# Editing a minibinder against a clostridial Se/S carrier-like protein

The target is a putative Se/S carrier protein-like domain-containing protein from Clostridia, or possibly one domain of it: MRKKERKAVITFQNTTSAMAMEKLCKEKGISGRIIPVPRCITAGCGLAWSANPEVRFELENFMEENHIGYDQIYEIEI

The starting design is a 78-residue helical minibinder: SNEEDEEDIKNMGEEALRKNPKYYFKIFQDMLREIEEEMEEEELDEEEERRYRALRRRLKRLGKLLLKKIREILREES

A model of the two together, with the target as the first chain:
Amino acid sequence: MRKKERKAVITFQNTTSAMAMEKLCKEKGISGRIIPVPRCITAGCGLAWSANPEVRFELENFMEENHIGYDQIYEIEI
Amino acid sequence: SNEEDEEDIKNMGEEALRKNPKYYFKIFQDMLREIEEEMEEEELDEEEERRYRALRRRLKRLGKLLLKKIREILREES
């Protein structure tokens, strides 16, 4: 059994927005990965981005600057 | 849902797909690879495993829908 870790989890308005996140993060070398939306979250398109909480505000600014249609940002153990 | 996935693919811009169709398909492949790697590398509990398997199936279906749209677009161009 793995230990859960606290992560910044970002949900998206639609699949296209999640794709944009994957594309831009890979292009810019920004760490994180696509995960299924965790059980405790019932919003968005079912795709989420998981990243270190330490960069949460940088990710928020990044998404706003690049017009990524995210839904919400959560900090939760997963 | 299946209907949301089909609508997302239908609404993807034809001009962007005509410009670089392989690139957009690669984004789905990368997302699928990341999900599969997490499933192999992490000791997911039963509930997490179910969510990951469901997303894997969804990404495979989305990839097939995207390929179908790309083939239709390229056929019209030739």

The site spans a target helix carrying Thr15, Met19, Glu22, Lys23 and Lys26, strands carrying Arg33 to Pro36 and Leu47, and loops carrying Arg2, Lys4 and Val37 to Arg39. The binder meets it mainly with its third and fourth helices.

All structures and binding effects here are computed, and none is measured. Each round edits the parent sequence, meaning the best design so far.

## Round 1: Y23D + E34D

On binder helix 3, Tyr23 touches target Lys23 and hydrogen-bonds to Glu27. Binder Glu34 pairs with target Lys26 and hydrogen-bonds to the Ile34 backbone, close to the like-charged Glu22.

The pair is predicted to be beneficial and joins the parent sequence. Binder Asp23 has no lasting contact, while Asp34 keeps the glutamate's interactions and adds packing against target Arg33. Binder Met31 also reaches target Leu47. Shorter side chains may seat the helix better, though neither edit is tested alone.

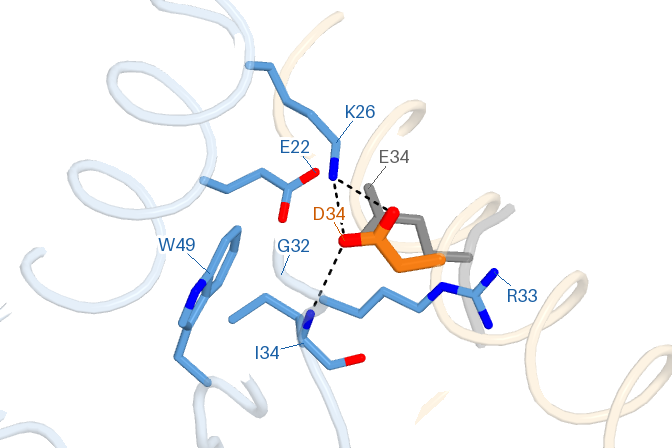
E34D, with the old side chain gray, the new one orange, and target residues including Glu22, Lys26, Arg33 and Ile34 blue. Only one of the repeated predictions is pictured each time, with dashes for its possible hydrogen bonds; the description keeps to bonds found in a majority of the models.

## Round 2: D30A + E48F + L55I

Binder Asp30 lies against target Glu22. On helix 4, Glu48 forms salt bridges with target Arg2 and Lys4, and binder Leu55 rests on target Pro36 and Leu47.

The set is computed to be strongly unfavorable. The alanine only grazes the target, the phenylalanine trades the salt bridges for contact with target Arg39, and the isoleucine loses target Leu47. These losses probably outweigh any relief of charge repulsion at position 30.

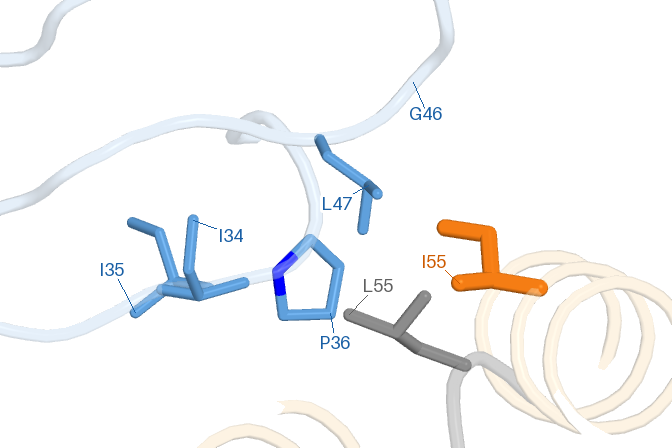
L55I beside target Ile34, Pro36 and Leu47.

## Round 3: M31E + E42L + Y52W

Binder Met31 nestles among target Met19, Glu22, Ile34 and Leu47. Binder Glu42 pairs with target Arg2, and binder Tyr52 covers target Ile35 and Pro36.

These edits are predicted to be strongly deleterious. The binder shifts, putting the glutamate against target Lys23 and the leucine against target Arg33 and Ile35, while the tryptophan finds no stable partner. One likely cost is a charge aimed at a largely nonpolar patch.

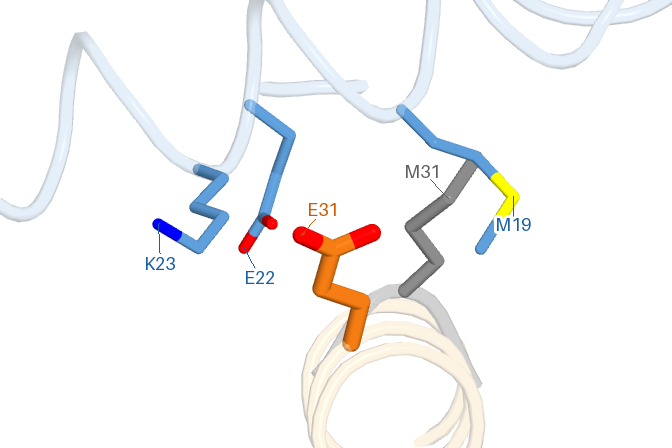
M31E with target Met19, Glu22 and Lys23, the old binder overlaid on the new pose.

## Round 4: F28L + M31I + E48V

Binder Phe28 touches target Met19, at the edge of the patch that binder Met31 fills. Binder Glu48 pairs with target Arg2 and Lys4.

The combination is computed to be highly unfavorable. In a shifted pose, the leucine loses hold of the target, the isoleucine retains only target Ile34 and Leu47, and the valine meets target Arg39. Hydrophobicity alone may not replace methionine's reach, although the lost salt bridges could matter too.

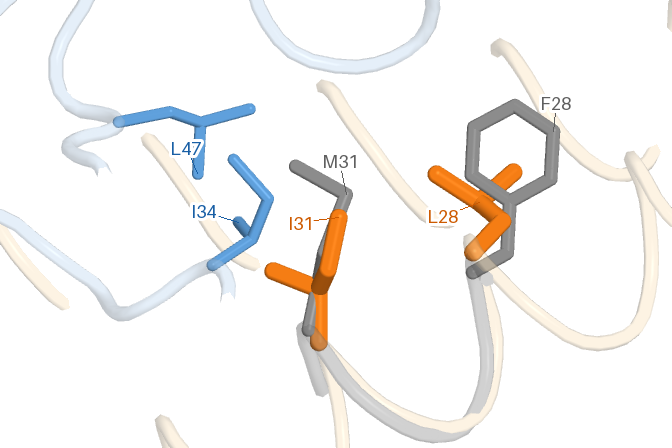
M31I and F28L with target Ile34 and Leu47, the old binder overlaid on the new pose.

## Round 5: M31R + L55H

Binder Met31 and Leu55 both touch target Leu47, the former from the target's Met19 side and the latter from its Pro36 side.

The result is predicted to be strongly deleterious. The new arginine leaves the patch and sits near the like-charged target Arg33, while the histidine keeps only target Pro36. Polar side chains seem poorly suited to covering this greasy surface.

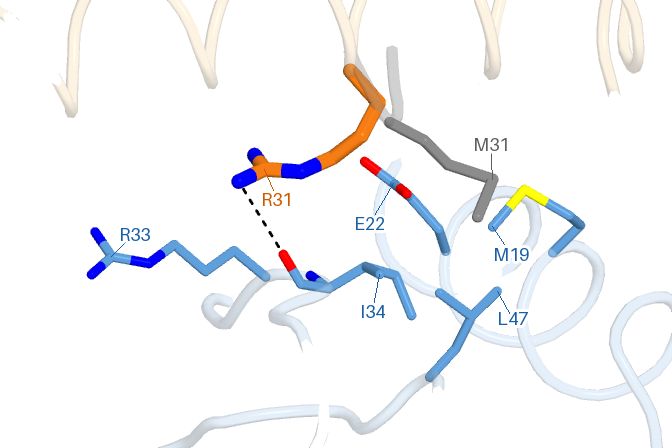
M31R with target Met19, Glu22, Arg33, Ile34 and Leu47.

## Round 6: D34F + I35V + Y52L

Binder Asp34 engages target Lys26, Arg33 and the Ile34 backbone. Binder Ile35 lies on target Ile34 and Ile35, and binder Tyr52 on target Ile35 and Pro36.

Together the edits are computed to be very unfavorable. Each new side chain touches target Pro36, and the phenylalanine also meets target Arg33 and Ile35. Its ring cannot supply aspartate's salt bridge or hydrogen bond, and the smaller valine and leucine cover less of the strand. Either loss could contribute.

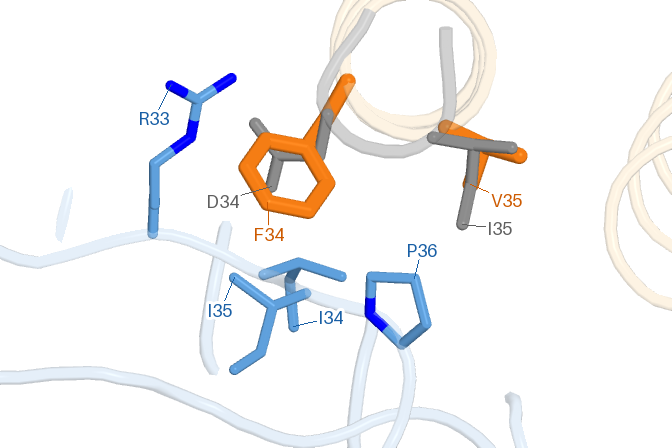
D34F and I35V with target Arg33 to Pro36, the old binder overlaid on the new pose.

## Round 7: R33Q + R51Y

The binder's own Arg33 has no regular target partner. Its Arg51 lies across target Pro36 and Pro38 and hydrogen-bonds to the Val37 backbone.

This pair is predicted to be deleterious. The tyrosine keeps the backbone bond but exchanges target Pro38 for Arg39, and binder Met31 loses target Met19 and Leu47. A rigid ring may follow this loop less well than arginine does.

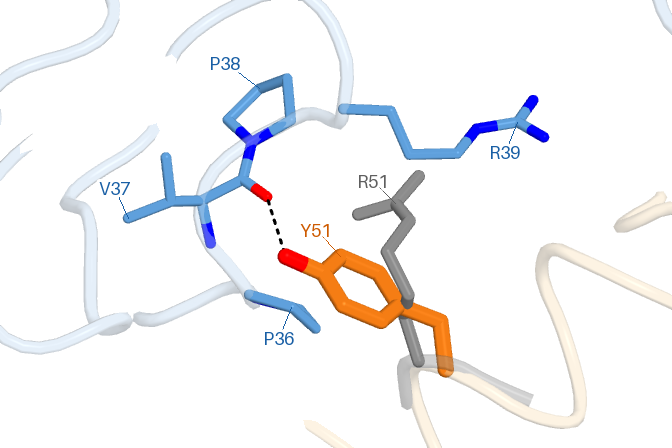
R51Y beside target Pro36, Val37, Pro38 and Arg39.

## Round 8: D8M + Y52F + L55K

On binder helix 1, Asp8 hydrogen-bonds to target Thr15. Binder Tyr52 and Leu55 together cover target Ile35, Pro36 and Leu47.

The edits are computed to be strongly unfavorable, and the binder docks differently. The methionine touches target Thr15 and Met19, the phenylalanine moves to target Arg39, and the lysine bonds to the target's Val37 backbone. A charge at the formerly nonpolar position 55 is one plausible cause.

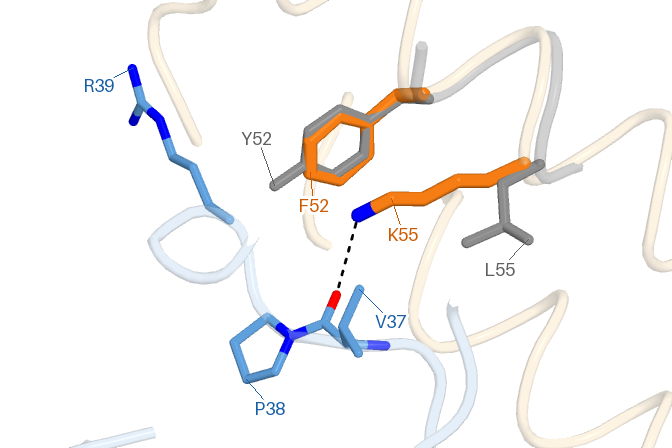
L55K and Y52F with target Val37, Pro38 and Arg39, the old binder overlaid on the new pose.

## Round 9: M31K + D34E + E38D

Along binder helix 3, Met31 fills the nonpolar patch, while Asp34 and Glu38 pair with target Lys26 and Arg33 respectively.

This set is predicted to be highly deleterious. The new aspartate preserves its salt bridge, but the lysine touches only target Ile34, and the glutamate loses target Lys26 and the backbone hydrogen bond. Glutamate makes those bonds in the starting design, so suspicion falls mainly on M31K.

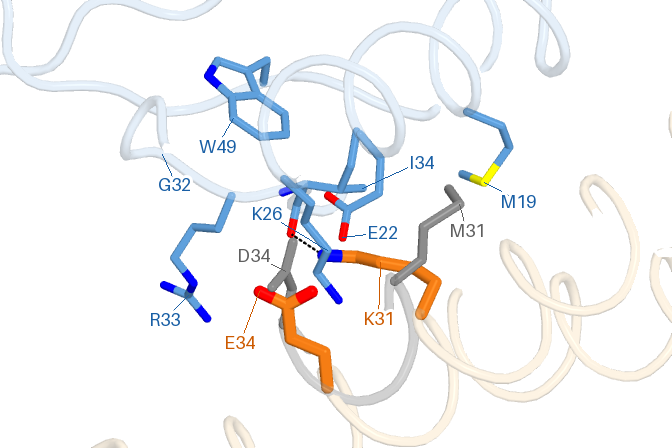
M31K and D34E with target Met19, Glu22, Lys26, Arg33 and Ile34.

## Round 10: E41L + E42F

Where binder helix 3 runs into a loop, Glu41 and Glu42 form salt bridges with target Arg33 and Arg2 respectively.

The swap is predicted to be neutral, and the parent sequence stays. The leucine only brushes target Arg33, while the phenylalanine leans on target Arg2. These peripheral salt bridges may be worth little, or the new packing may offset their loss.

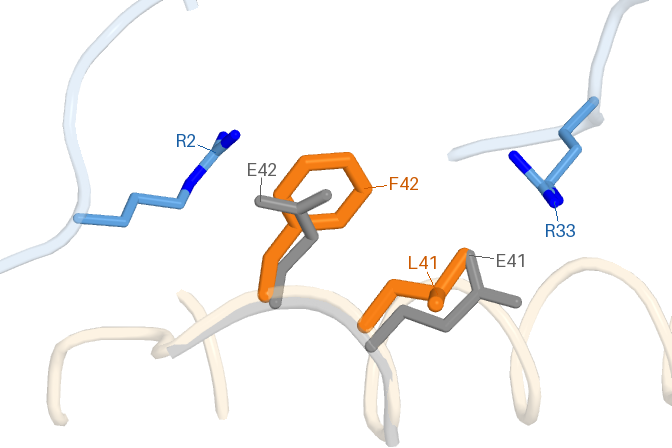
E42F and E41L beside target Arg2 and Arg33.

## Round 11: D30N + R51L + L55I

Binder Asp30 sits against target Glu22. Binder Arg51 bonds to the target's Val37 backbone, and binder Leu55 touches target Pro36 and Leu47.

The trio is computed to be unfavorable. The asparagine and isoleucine keep their predecessors' packing partners. The leucine touches target Pro36 and Arg39, but its side chain cannot donate the hydrogen bond. That may contribute, as may binder Met31 slipping off target Leu47.

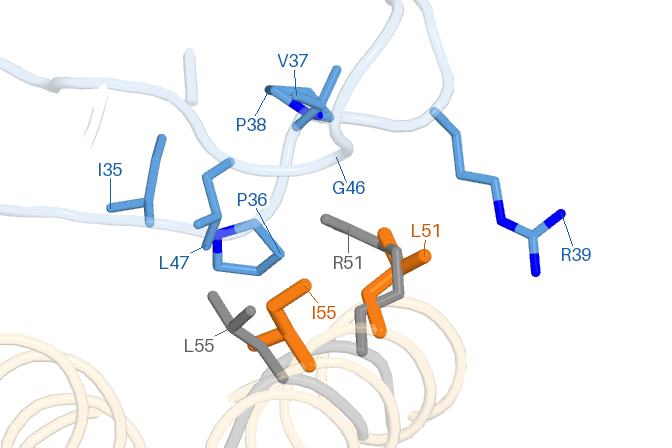
R51L and L55I with target Ile35 to Arg39 and Leu47.

## Round 12: E48Q + R51Y

Binder Glu48 pairs with target Arg2 and Lys4. A helical turn away, binder Arg51 holds target Pro36 to Pro38.

Changing both is predicted to be strongly deleterious. The glutamine moves to target Arg39, the tyrosine makes only glancing contact, and binder Asp34 loses its bond to the target backbone. R51Y accompanies a milder setback in round 7, which suggests that the negative charge at position 48 matters.

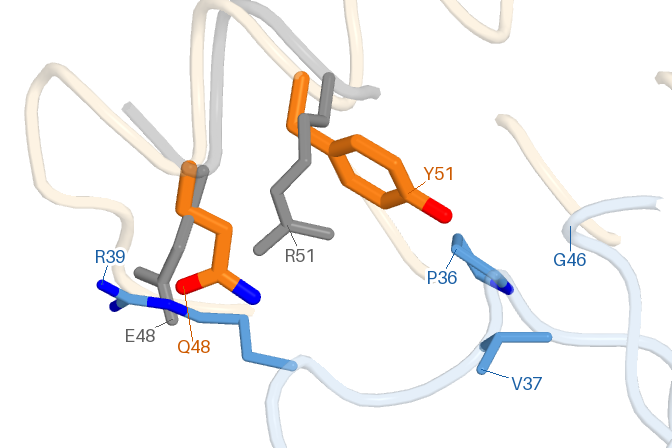
R51Y and E48Q with target Pro36, Val37, Arg39 and Gly46, the old binder overlaid on the new pose.

## Round 13: Y24K + F28I + E38T

Binder Tyr24 skims target Met19, which binder Phe28 contacts more fully. Binder Glu38 forms a salt bridge with target Arg33.

The edits are computed to be favorable, and all are carried forward. Both the lysine and the isoleucine pack against target Met19, and the threonine hydrogen-bonds to target Arg33. Binder Asp23 also gains a salt bridge with target Lys23. A closer fit along the target helix may be the reason, but no single edit can claim the credit.

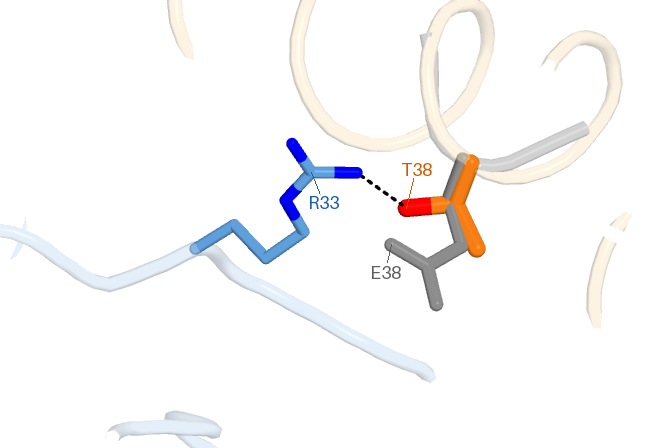
E38T beside target Arg33.

## Round 14: E3P + A16S

Binder Glu3, in helix 1, and Ala16, in helix 2, make no sustained contact with the target.

The pair is predicted to be neutral and is not kept. Neither new residue engages the target, which fits the lack of effect.

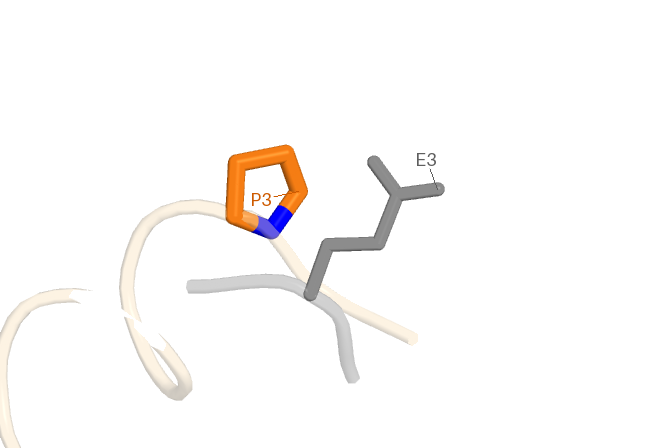
E3P, with no target residue near enough to draw.

## Round 15: E3P + A16S + L65A

The same edits return alongside one at binder Leu65, a helix 4 residue that also lacks a steady target partner.

This version is predicted to be beneficial and becomes the parent sequence. Comparison with round 14 points to L65A, at least in this company. None of the new residues engages the target, and binder Ile35 loses its contact with target Ile34, so the contacts do not explain the gain.

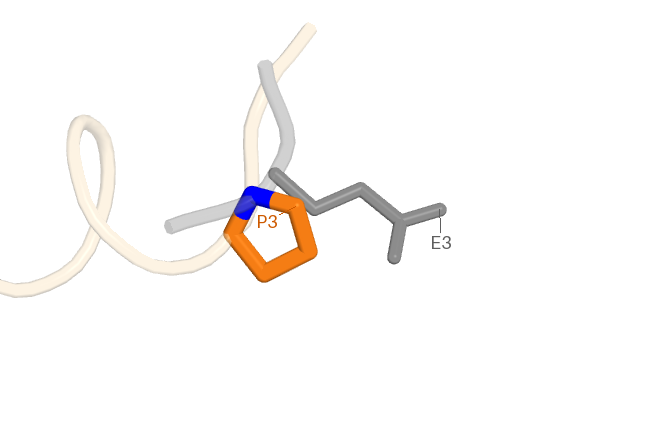
E3P on the binder, with no target residue within drawing range.

## Round 16: D23T + K24S + D34Q

Binder Asp23 and Asp34 form salt bridges with target Lys23 and Lys26 respectively, and binder Lys24 rests on target Met19.

These edits are computed to be unfavorable. The threonine still touches target Lys23, but the serine hardly reaches target Met19. The glutamine keeps the backbone bond to target Ile34 and adds a hydrogen bond to target Glu22. That apparently fails to repay the lost charge pairing and packing.

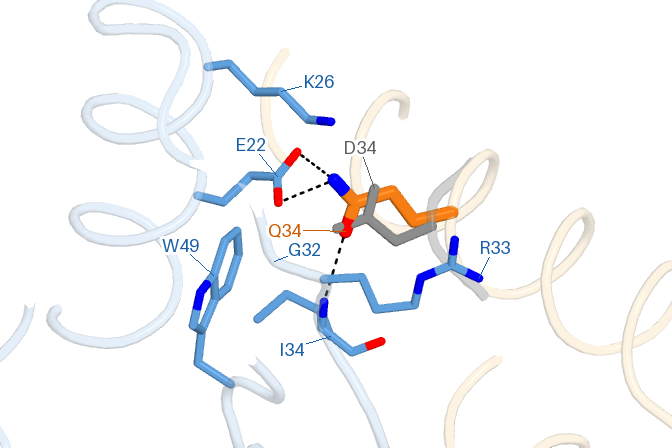
D34Q with target Glu22, Lys26, Arg33 and Ile34.

## Round 17: N11L + E41K + E43D

Binder Asn11 and Glu43 lightly brush target Thr16 and Arg2 respectively, while binder Glu41 pairs with target Arg33.

The outcome is predicted to be neutral, so the edits are dropped. The leucine finds target Asn14, the lysine has no lasting contact, and the aspartate stays at the fringe. As in round 10, the salt bridge from position 41 looks dispensable.

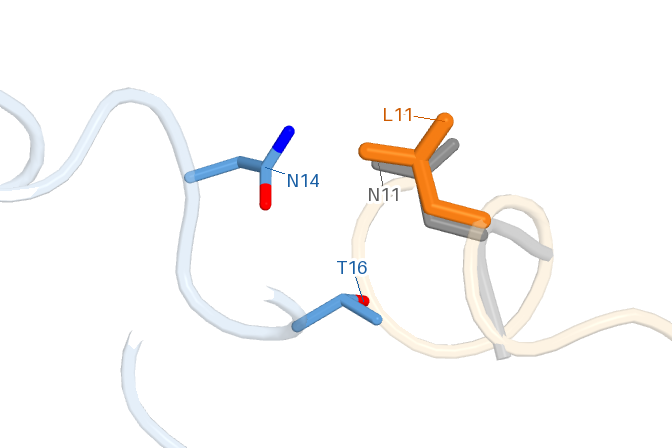
N11L beside target Asn14 and Thr16.

## What the target wants

The best design comes from round 15 and carries E3P + A16S + Y23D + Y24K + F28I + E34D + E38T + L65A. It is computed to be far more favorable than the start, with a confidently predicted interface.

Final sequence: SNPEDEEDIKNMGEESLRKNPKDKFKIIQDMLRDIEETMEEEELDEEEERRYRALRRRLKRLGKALLKKIREILREES

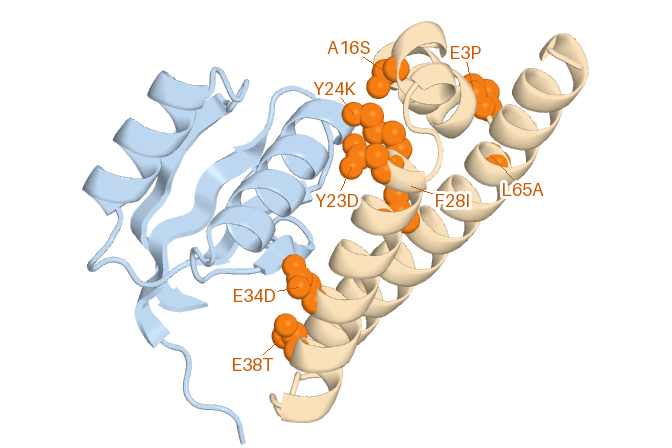
The final complex, with the target pale blue, the binder pale orange and side chains that differ from the start as orange spheres.

Because the edits come in groups, lessons about single positions are inferences. On binder helix 3, the predictions favor a long, flexible, nonpolar methionine at 31, spanning target Met19, Ile34 and Leu47. Binder Lys24, Ile27 and Ile28 add packing around target Met19. Aspartates at binder positions 23 and 34 complement target Lys23 and Lys26, with the latter aspartate also bonding to the target strand's backbone. A threonine at 38 is enough to engage target Arg33.

On helix 4, the predictions favor an acid at 48 facing target Arg2, an arginine at 51 bonding to the target's Val37 backbone, and tyrosine at 52 and leucine at 55 around target Pro36. Binder positions 11 and 41 to 43 appear tolerant, and alanine at 65 seems to help from outside the interface.

The predictions argue against charged or β-branched residues at 31 and 55, against removing the acid at 34 or 48, and against replacing binder Arg51 or Tyr52. They favor a well-covered nonpolar center, flanked by backbone hydrogen bonds and acids that meet the target's basic rim.